Designing a minibinder against a bacterial serpin

A methionine on one strand of the target, the bacterial proteinase inhibitor I4 serpin, sits where two helices and a loop of a 93-residue minibinder meet its surface. Every structure and binding effect described here is a computer prediction, not a measurement.

Target sequence: MMLLISCANATGAKHNPLDAFPEAKEGMQRFVISLPGKQGSEEESLKVELIVGKEMLTDGVNRVRLANTIEARTLRGWGYSYYEVTGSSQVMSTLMAPPEGAPKVKQFVTGAPVLIRYNSRLPIVAYVPAGLELRYRVWHAAETFGKATEK

Starting binder: DDFAANGDYTVMVEDEDDDGDDVIHLRRFTPLPDNPAANREMRRRLRRVNRLLDRFFRDDRNAQRLAREIRREARAAYDFAKRNGFKQRPRRQ

Computed backbone of the complex, before any changes:
């Protein structure tokens, strides 16, 4: 019966969500973050911060930042979200003159972060230009709310 | 914040070398002793670039647009300096 063959194929083919995501194009890297599951509504009090950056020698005096941004996208036809890092990996710097002979310092220079929902049921898939590194951390909301003061 | 406050006009110039590294170089120009109008215009341009940089570090949402605008204005200031005979100081390494 052809129904049995269709069920087996559909079951086997549809349980790996990474199969829906294309491989990275030339010059890009695909990163995947799998978040651990949490009980009940615990994930509602969590957020995930994503940053992209690269290690560089800097003068240690000026503020530095990448112009890259992390953009949310939706996979066409599937509804899954993914992230794409766009923009130039160009470093923007304030313009103070460092002291003569001052040693350079190693620094992880980053672009603007994004803060996204914690959802362990789906992988975080991000496409990042070669030469950049994707990092993340989890934010935890406090359990209690403070009260505002009328003034 | 006037970039000329430290005695030189400092202009950020993008330099993407043959190795593909994104490198920003600060180009420094000595004020012109005999051309106060050009010096005033250079200060005006650099103040604009500085205001854009200040916003860039505070405005995550518009980072790419601001970076493009900063690059454009910094290039224009550099070209203005070259056209008007500002002398570029050697880079500090």
């Amino acid at each position: 019966m052809m129904l049995l063959i269709s069920c087996a194929n559909a079951t086997g083919a549809k349980h790996n969500p990474l199969d829906a995501f294309p491989e990275a194009k030339e010059g890009m890297q695909r990163f995947v973050i799998s978040l651990p599951g949490k009980q009940g509504s615990e994930e509602e009090s969590l957020k995930v911060e994503l940053i992209v950056g690269k290690e560089m020698l800097t003068d240690g005096v000026n503020r530095v930042r990448l112009a890259n941004t992390i953009e949310a996208r939706t996979l066409r036809g599937w509804g899954y979200s993914y992230y794409e890092v766009t923009g130039s990996s160009q470093v923007m710097s304030t313009l103070m003159a460092p002291p003569e002979g001052a040693p350079k310092v190693k620094q992880f220079v980053t672009g603007a972060p994004v803060l996204i929902r914690y959802n362990s049921r789906l992988p975080i898939v991000a496409y990042v230009p070669a030469g950049l590194e994707l990092r993340y951390r989890v934010w935890h909301a406090a359990e209690t709310f403070g009260k505002a003061t009328e003034k | 914040d006037d970039f000329a406050a430290n005695g030189d006009y400092t202009v950020m110039v993008e330099d993407e070398d043959d190795d593909g590294d994104d490198v920003i170089h600060l180009r420094r120009f000595t004020p012109l002793p005999d051309n106060p109008a050009a010096n005033r215009e250079m200060r005006r341009r650099l103040r604009r670039v500085n205001r854009l940089l200040d916003r860039f570090f505070r405005d995550d949402r518009n980072a790419q647009r601001l970076a493009r605008e900063i690059r454009r204005e910094a290039r224009a200031a550099y070209d203005f300096a070259k056209r008007n005979g500002f002398k570029q100081r050697p880079r500090r390494q």

That methionine is target M92, initially surrounded by binder I24, F56, A67 and R71. Each round applies one or more swaps to the reference, meaning the best design so far, beginning with the starting binder. Swaps always name binder residues.

Round 1. Q: The E16D variant and the reference are predicted to bind the target about equally. True or false? A: True, about equally. Binder E16 lies in a loop with no lasting target contact, and aspartate makes none either. Shortening an unengaged side chain while keeping its charge presumably changes little. The reference stays.

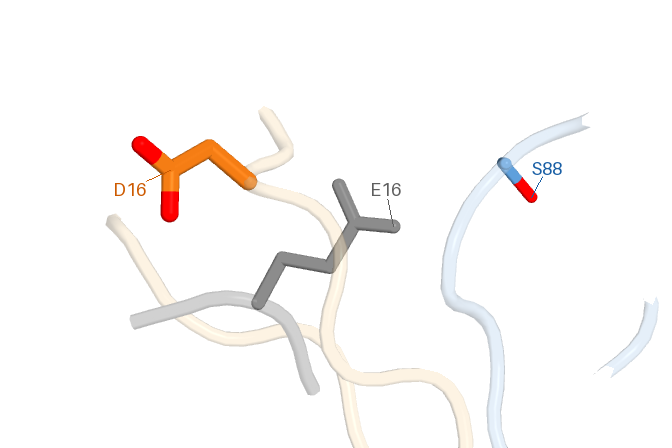
E16D near target S88, with the old side chain in gray, the new one in orange and the target in blue. The close-ups each come from a single predicted structure, whose polar contacts are dashed; the text follows the consensus of the predictions, so the two can differ.

Round 2. Q: Would the F56W variant be expected to outcompete the reference for the target? A: No, it would plausibly lose. F56, on the binder's first helix, rests against target R65, A67 and M92. Tryptophan keeps the aromatic character but may be too bulky for that space. The variant has no reliable modelled placement to confirm this, and it is dropped.

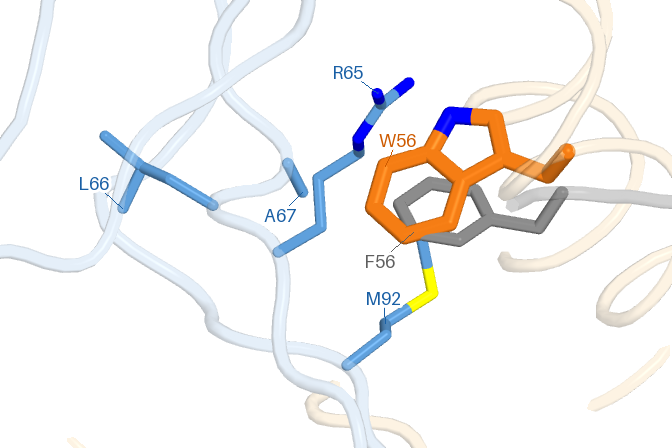
F56W with target R65, L66, A67 and M92.

Round 3. Q: If I24L/F57I were adopted, would it be worth keeping for binding? A: No, predicted binding declines. Binder loop residue I24 lies against target V91 and M92, whereas leucine only grazes V91. On the first helix, F57 spans target R63, V64, R65, S93 and T94; isoleucine packs only against R63, with a backbone hydrogen bond to R65. The binder shifts, gaining a hydrogen bond to the backbone of target L95 but losing one to that of T86. Reduced packing is a likely cause, though neither swap is isolated.

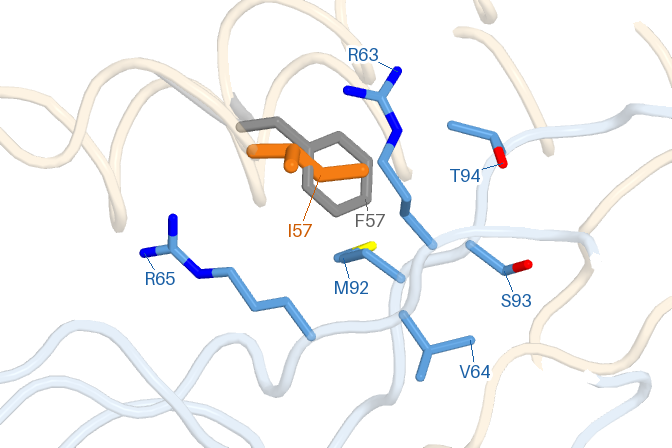
F57I with target R63, V64, R65 and M92 through T94.

Round 4. Q: Is F56S a neutral change for predicted binding? A: No, it is detrimental. Small, polar serine cannot supply the ring that covers target R65, A67 and M92, and the variant's position on the target is uncertain. With both a larger and a smaller replacement faring worse, phenylalanine appears well sized for this patch.

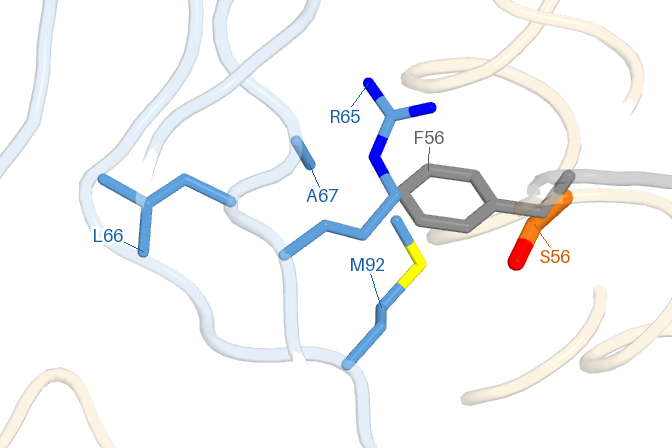
F56S beside target R65, L66, A67 and M92.

Round 5. Q: The F3W variant and the reference have about equal predicted binding. True or false? A: True. Neither ring makes a steady target contact from this loop near the binder's N-terminus, although the binder settles somewhat differently. Extra aromatic surface probably offers little unless it is buried against something. The starting binder remains the reference.

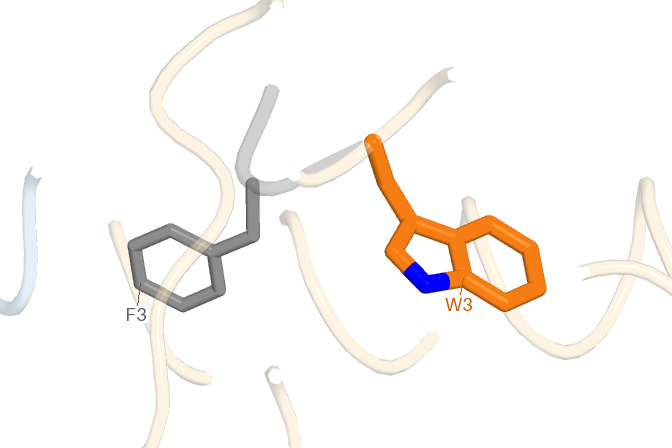
F3W with the old binder laid onto the new pose and no target residue close enough to draw.

Round 6. Q: Would the E14R variant be expected to outcompete the reference? A: Plausibly not; they look evenly matched. Binder loop residue E14 has no settled partner on the target, and arginine merely brushes target M56. Reversing the charge creates no salt bridge, which may be why so little changes.

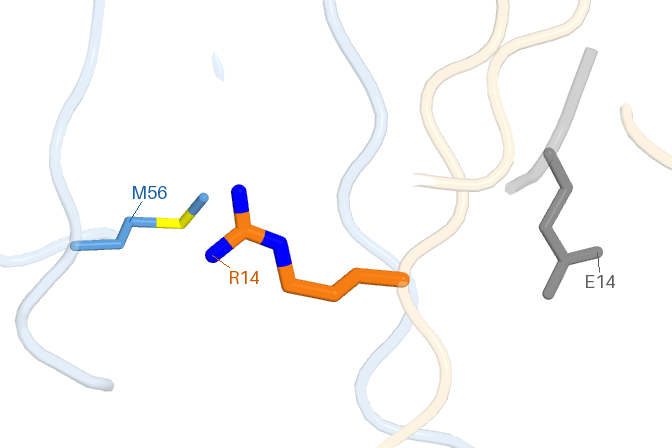
E14R near target M56, with the old binder laid onto the new pose.

Round 7. Q: Would F57I/Q64E be worth keeping for binding purposes? A: No, predicted binding declines sharply. Besides removing the broadly packed F57 ring, this alters Q64 on the binder's second helix, which hydrogen-bonds to target T69 and T86, including the T86 backbone. Glutamate lacks glutamine's side-chain hydrogen bond donor. Either swap could contribute, and without a dependable model of the complex the new contacts are unknown.

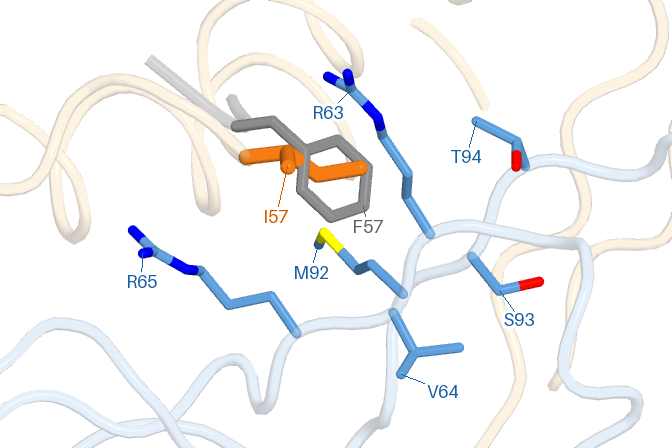
F57I among target R63, V64, R65 and M92 through T94.

Round 8. Q: Is E14I neutral as far as predicted binding goes? A: No, it is beneficial, and this variant becomes the reference. Where glutamate has no steady contact, isoleucine lightly touches target M92. Elsewhere, binder D2 gains packing with target M96 and binder R28 forms a salt bridge with target E100, while binder Q64 stops packing against T69. A nonpolar side chain suits a methionine neighbor, but so faint a touch suggests that the benefit is partly indirect.

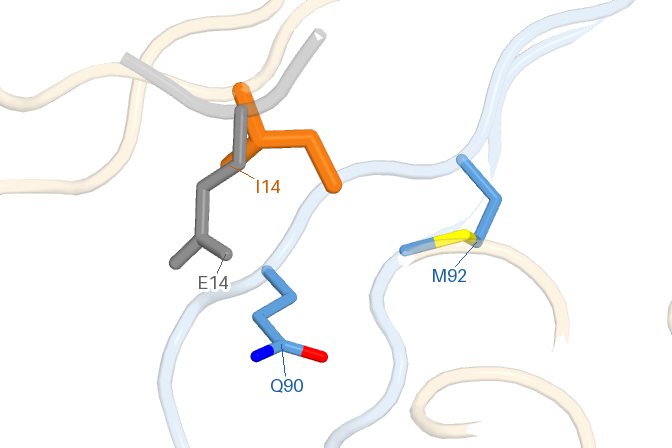
E14I with target Q90 and M92.

Round 9. Q: The M12R variant and the reference, now carrying E14I, are predicted to bind about equally. True or false? A: False; the variant is predicted to bind far worse. Binder loop residue M12 packs against target L95, while arginine only skims V91, M92, S93 and L95. Binder F56 and F57 gain contacts, but the salt bridge to target E100 disappears. A charged group seems a poor substitute for methionine beside this largely nonpolar stretch.

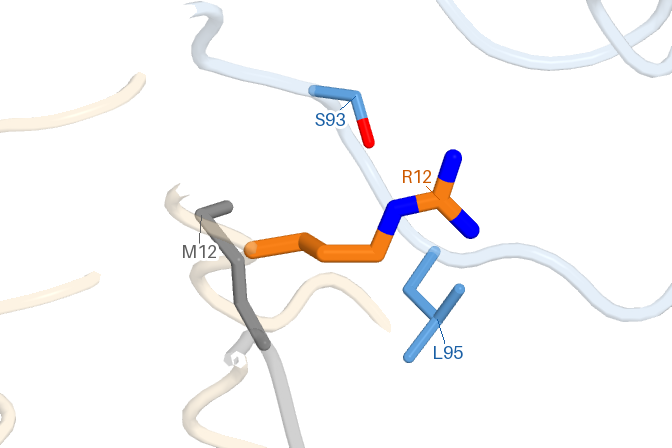
M12R beside target S93 and L95.

Round 10. Q: Would the T10G variant be expected to outcompete the reference? A: No, it would plausibly lose. T10, on the binder's first strand, leans on target L95, which glycine hardly reaches. Binder D2, F3 and D22 also lose their packing against target M96, L95 and Q90, respectively, despite gains at binder F57 and Q64. Removing threonine's branched side chain probably uncovers the leucine and may loosen the strand.

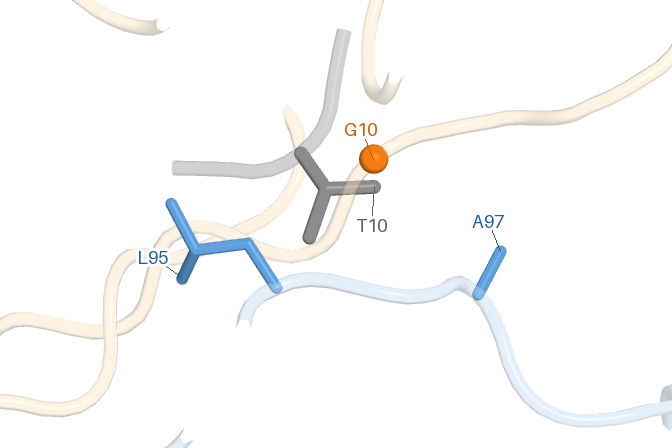
T10G with target L95 and A97.

Round 11. Q: If M12R/V13I were adopted, would it be worth keeping? A: No, predicted binding falls steeply. This time arginine hydrogen-bonds to the backbone of target V91 and packs against M92, S93 and L95, while binder loop position 13 stays out of contact before and after. Binder D2 and R28 lose their links to target M96 and E100. Since M12R alone fares similarly, arginine is the likely cause, even with its added local contacts.

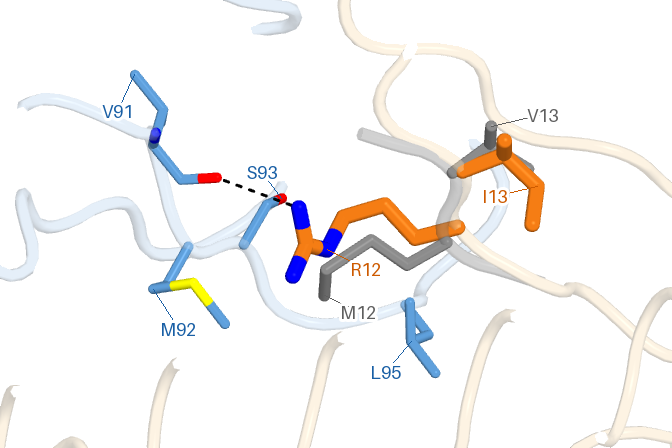
M12R/V13I with target V91, M92, S93 and L95.

Round 12. Q: Is D60P a neutral change for predicted binding? A: Yes, neutral. In the loop between the binder's helices, D60 forms a salt bridge with target R65 and rests on A112. Proline keeps only the A112 contact. The salt bridge may be worth little, or proline's rigidity may offset its loss. The reference is unchanged.

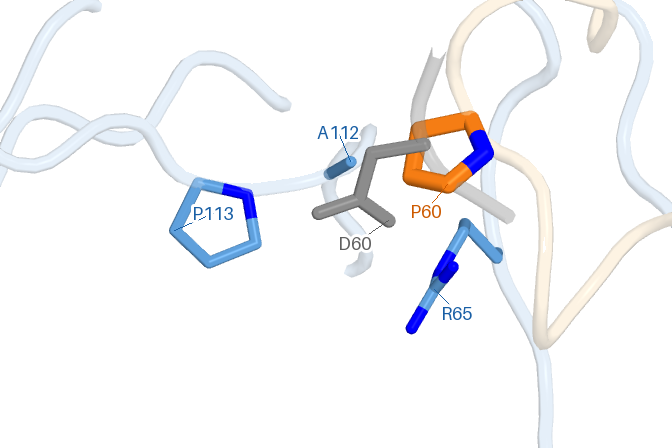
D60P near target R65, A112 and P113.

Round 13. Q: The F57L variant and the reference are expected to bind about equally. True or false? A: False; the variant's predicted binding is much weaker. Binder F57 covers target R63, V64, R65 and T94 and makes a backbone hydrogen bond to R65. Leucine retains only packing against the arginines, and binder M12 and R28 lose their hold on target L95 and E100. This lone swap suggests that hydrophobicity is insufficient here without the reach of a flat ring.

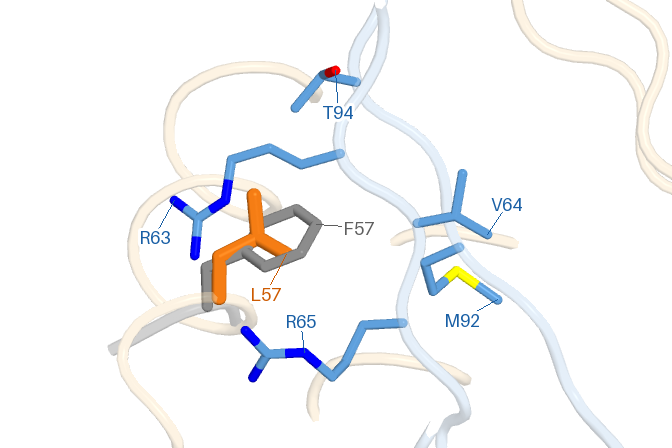
F57L with target R63, V64, R65, M92 and T94.

Round 14. Q: Would the R28G variant be predicted to outcompete the reference? A: No, it would plausibly lose. R28 reaches from the binder's second strand to pair with target E100, and glycine offers no replacement contact. The binder shifts, and its D2, F3 and M12 come away from target M96 and L95, although Q64 regains packing with target T69. Both the missing charge and a more flexible strand could matter.

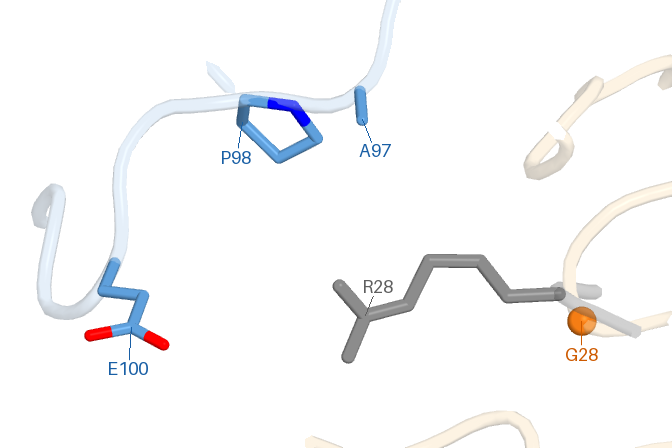
R28G near target A97, P98 and E100.

Round 15. Q: If I24M/D60P were adopted, would it be worth keeping? A: Yes, predicted binding improves, and both swaps join E14I in the reference. Binder I24 contacts target V91, M92 and S93. Methionine keeps V91 and S93, extends to T58, D59 and V64, and uses its backbone to hydrogen-bond with target K104 and the backbone of target L57. Binder M12 now meets target M92, and binder F57 meets S93. Proline again keeps target A112 and gives up the R65 salt bridge. Because D60P alone is neutral, I24M probably supplies the gain, its longer, unbranched chain perhaps letting the loop settle along the target strand.

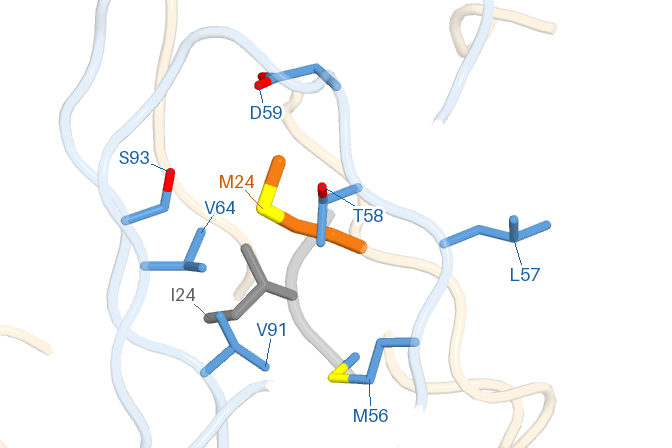
I24M with target L57, T58, D59, V64, V91 and S93, the old binder laid onto the new pose.

Round 16. Q: Is R28H/F56Q neutral as far as predicted binding goes? A: No, it is strongly detrimental. Histidine is shorter than arginine and mostly uncharged, making it a doubtful partner for target E100. Glutamine puts a polar amide where a ring meets target R65, A67 and M92. The variant cannot be placed with confidence, and the effects of the two swaps cannot be separated.

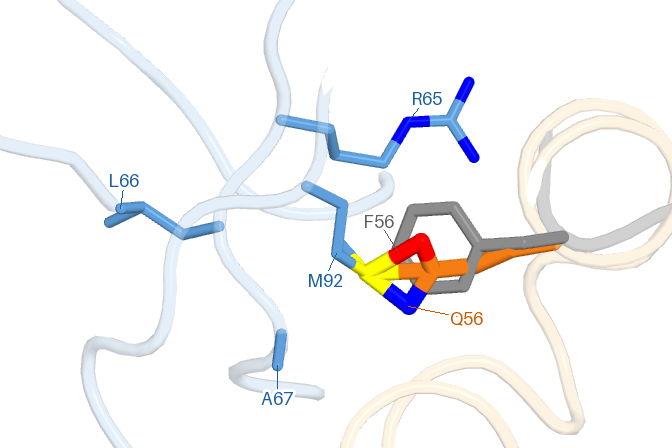
F56Q among target R65, L66, A67 and M92.

Round 17. Q: The N6H/D22E variant and the reference are predicted to bind about equally. True or false? A: False; the variant is predicted to bind far worse. Both positions lie in binder loops. N6 rests against target A97, which histidine scarcely touches. D22 shares a backbone-to-backbone hydrogen bond with target L57, whereas glutamate forms a salt bridge with target K54 instead. Binder D2 and R28 also lose target M96 and E100. The new charge pair apparently cannot repay these losses, though neither swap can be blamed alone.

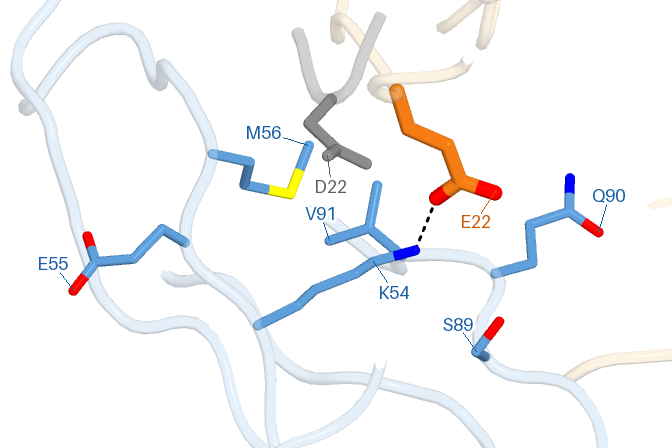
D22E with target K54, E55, M56, S89, Q90 and V91.

The best design overall is E14I/I24M/D60P, with a confidently modelled interface and far better predicted binding than the start.

Final binder: DDFAANGDYTVMVIDEDDDGDDVMHLRRFTPLPDNPAANREMRRRLRRVNRLLDRFFRDPRNAQRLAREIRREARAAYDFAKRNGFKQRPRRQ

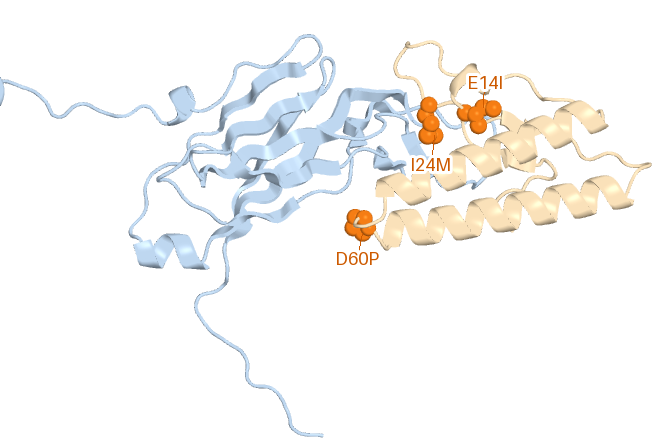
The final complex, with the target pale blue, the binder pale orange and the E14I/I24M/D60P side chains as orange spheres.

For this target, the predictions favor phenylalanines at binder positions 56 and 57, lying across the strands that carry target R65 and M92. They favor methionine at 24, in a loop whose backbone pairs with target L57, and isoleucine over either charged residue tried at 14. Binder T10 and M12 supply uncharged packing along the target stretch from M92 to L95, and R28 supplies a long, positive partner for target E100. Binder Q64 keeps its hydrogen bonds to target T69 and T86, though it is never tested alone, while position 60 accepts aspartate or proline.

The predictions disfavor tryptophan or serine at 56, aliphatic replacements at 57, arginine at 12 and glycine at strand positions 10 and 28. They also caution against valuing a new hydrogen bond or salt bridge before checking what the rest of the interface loses.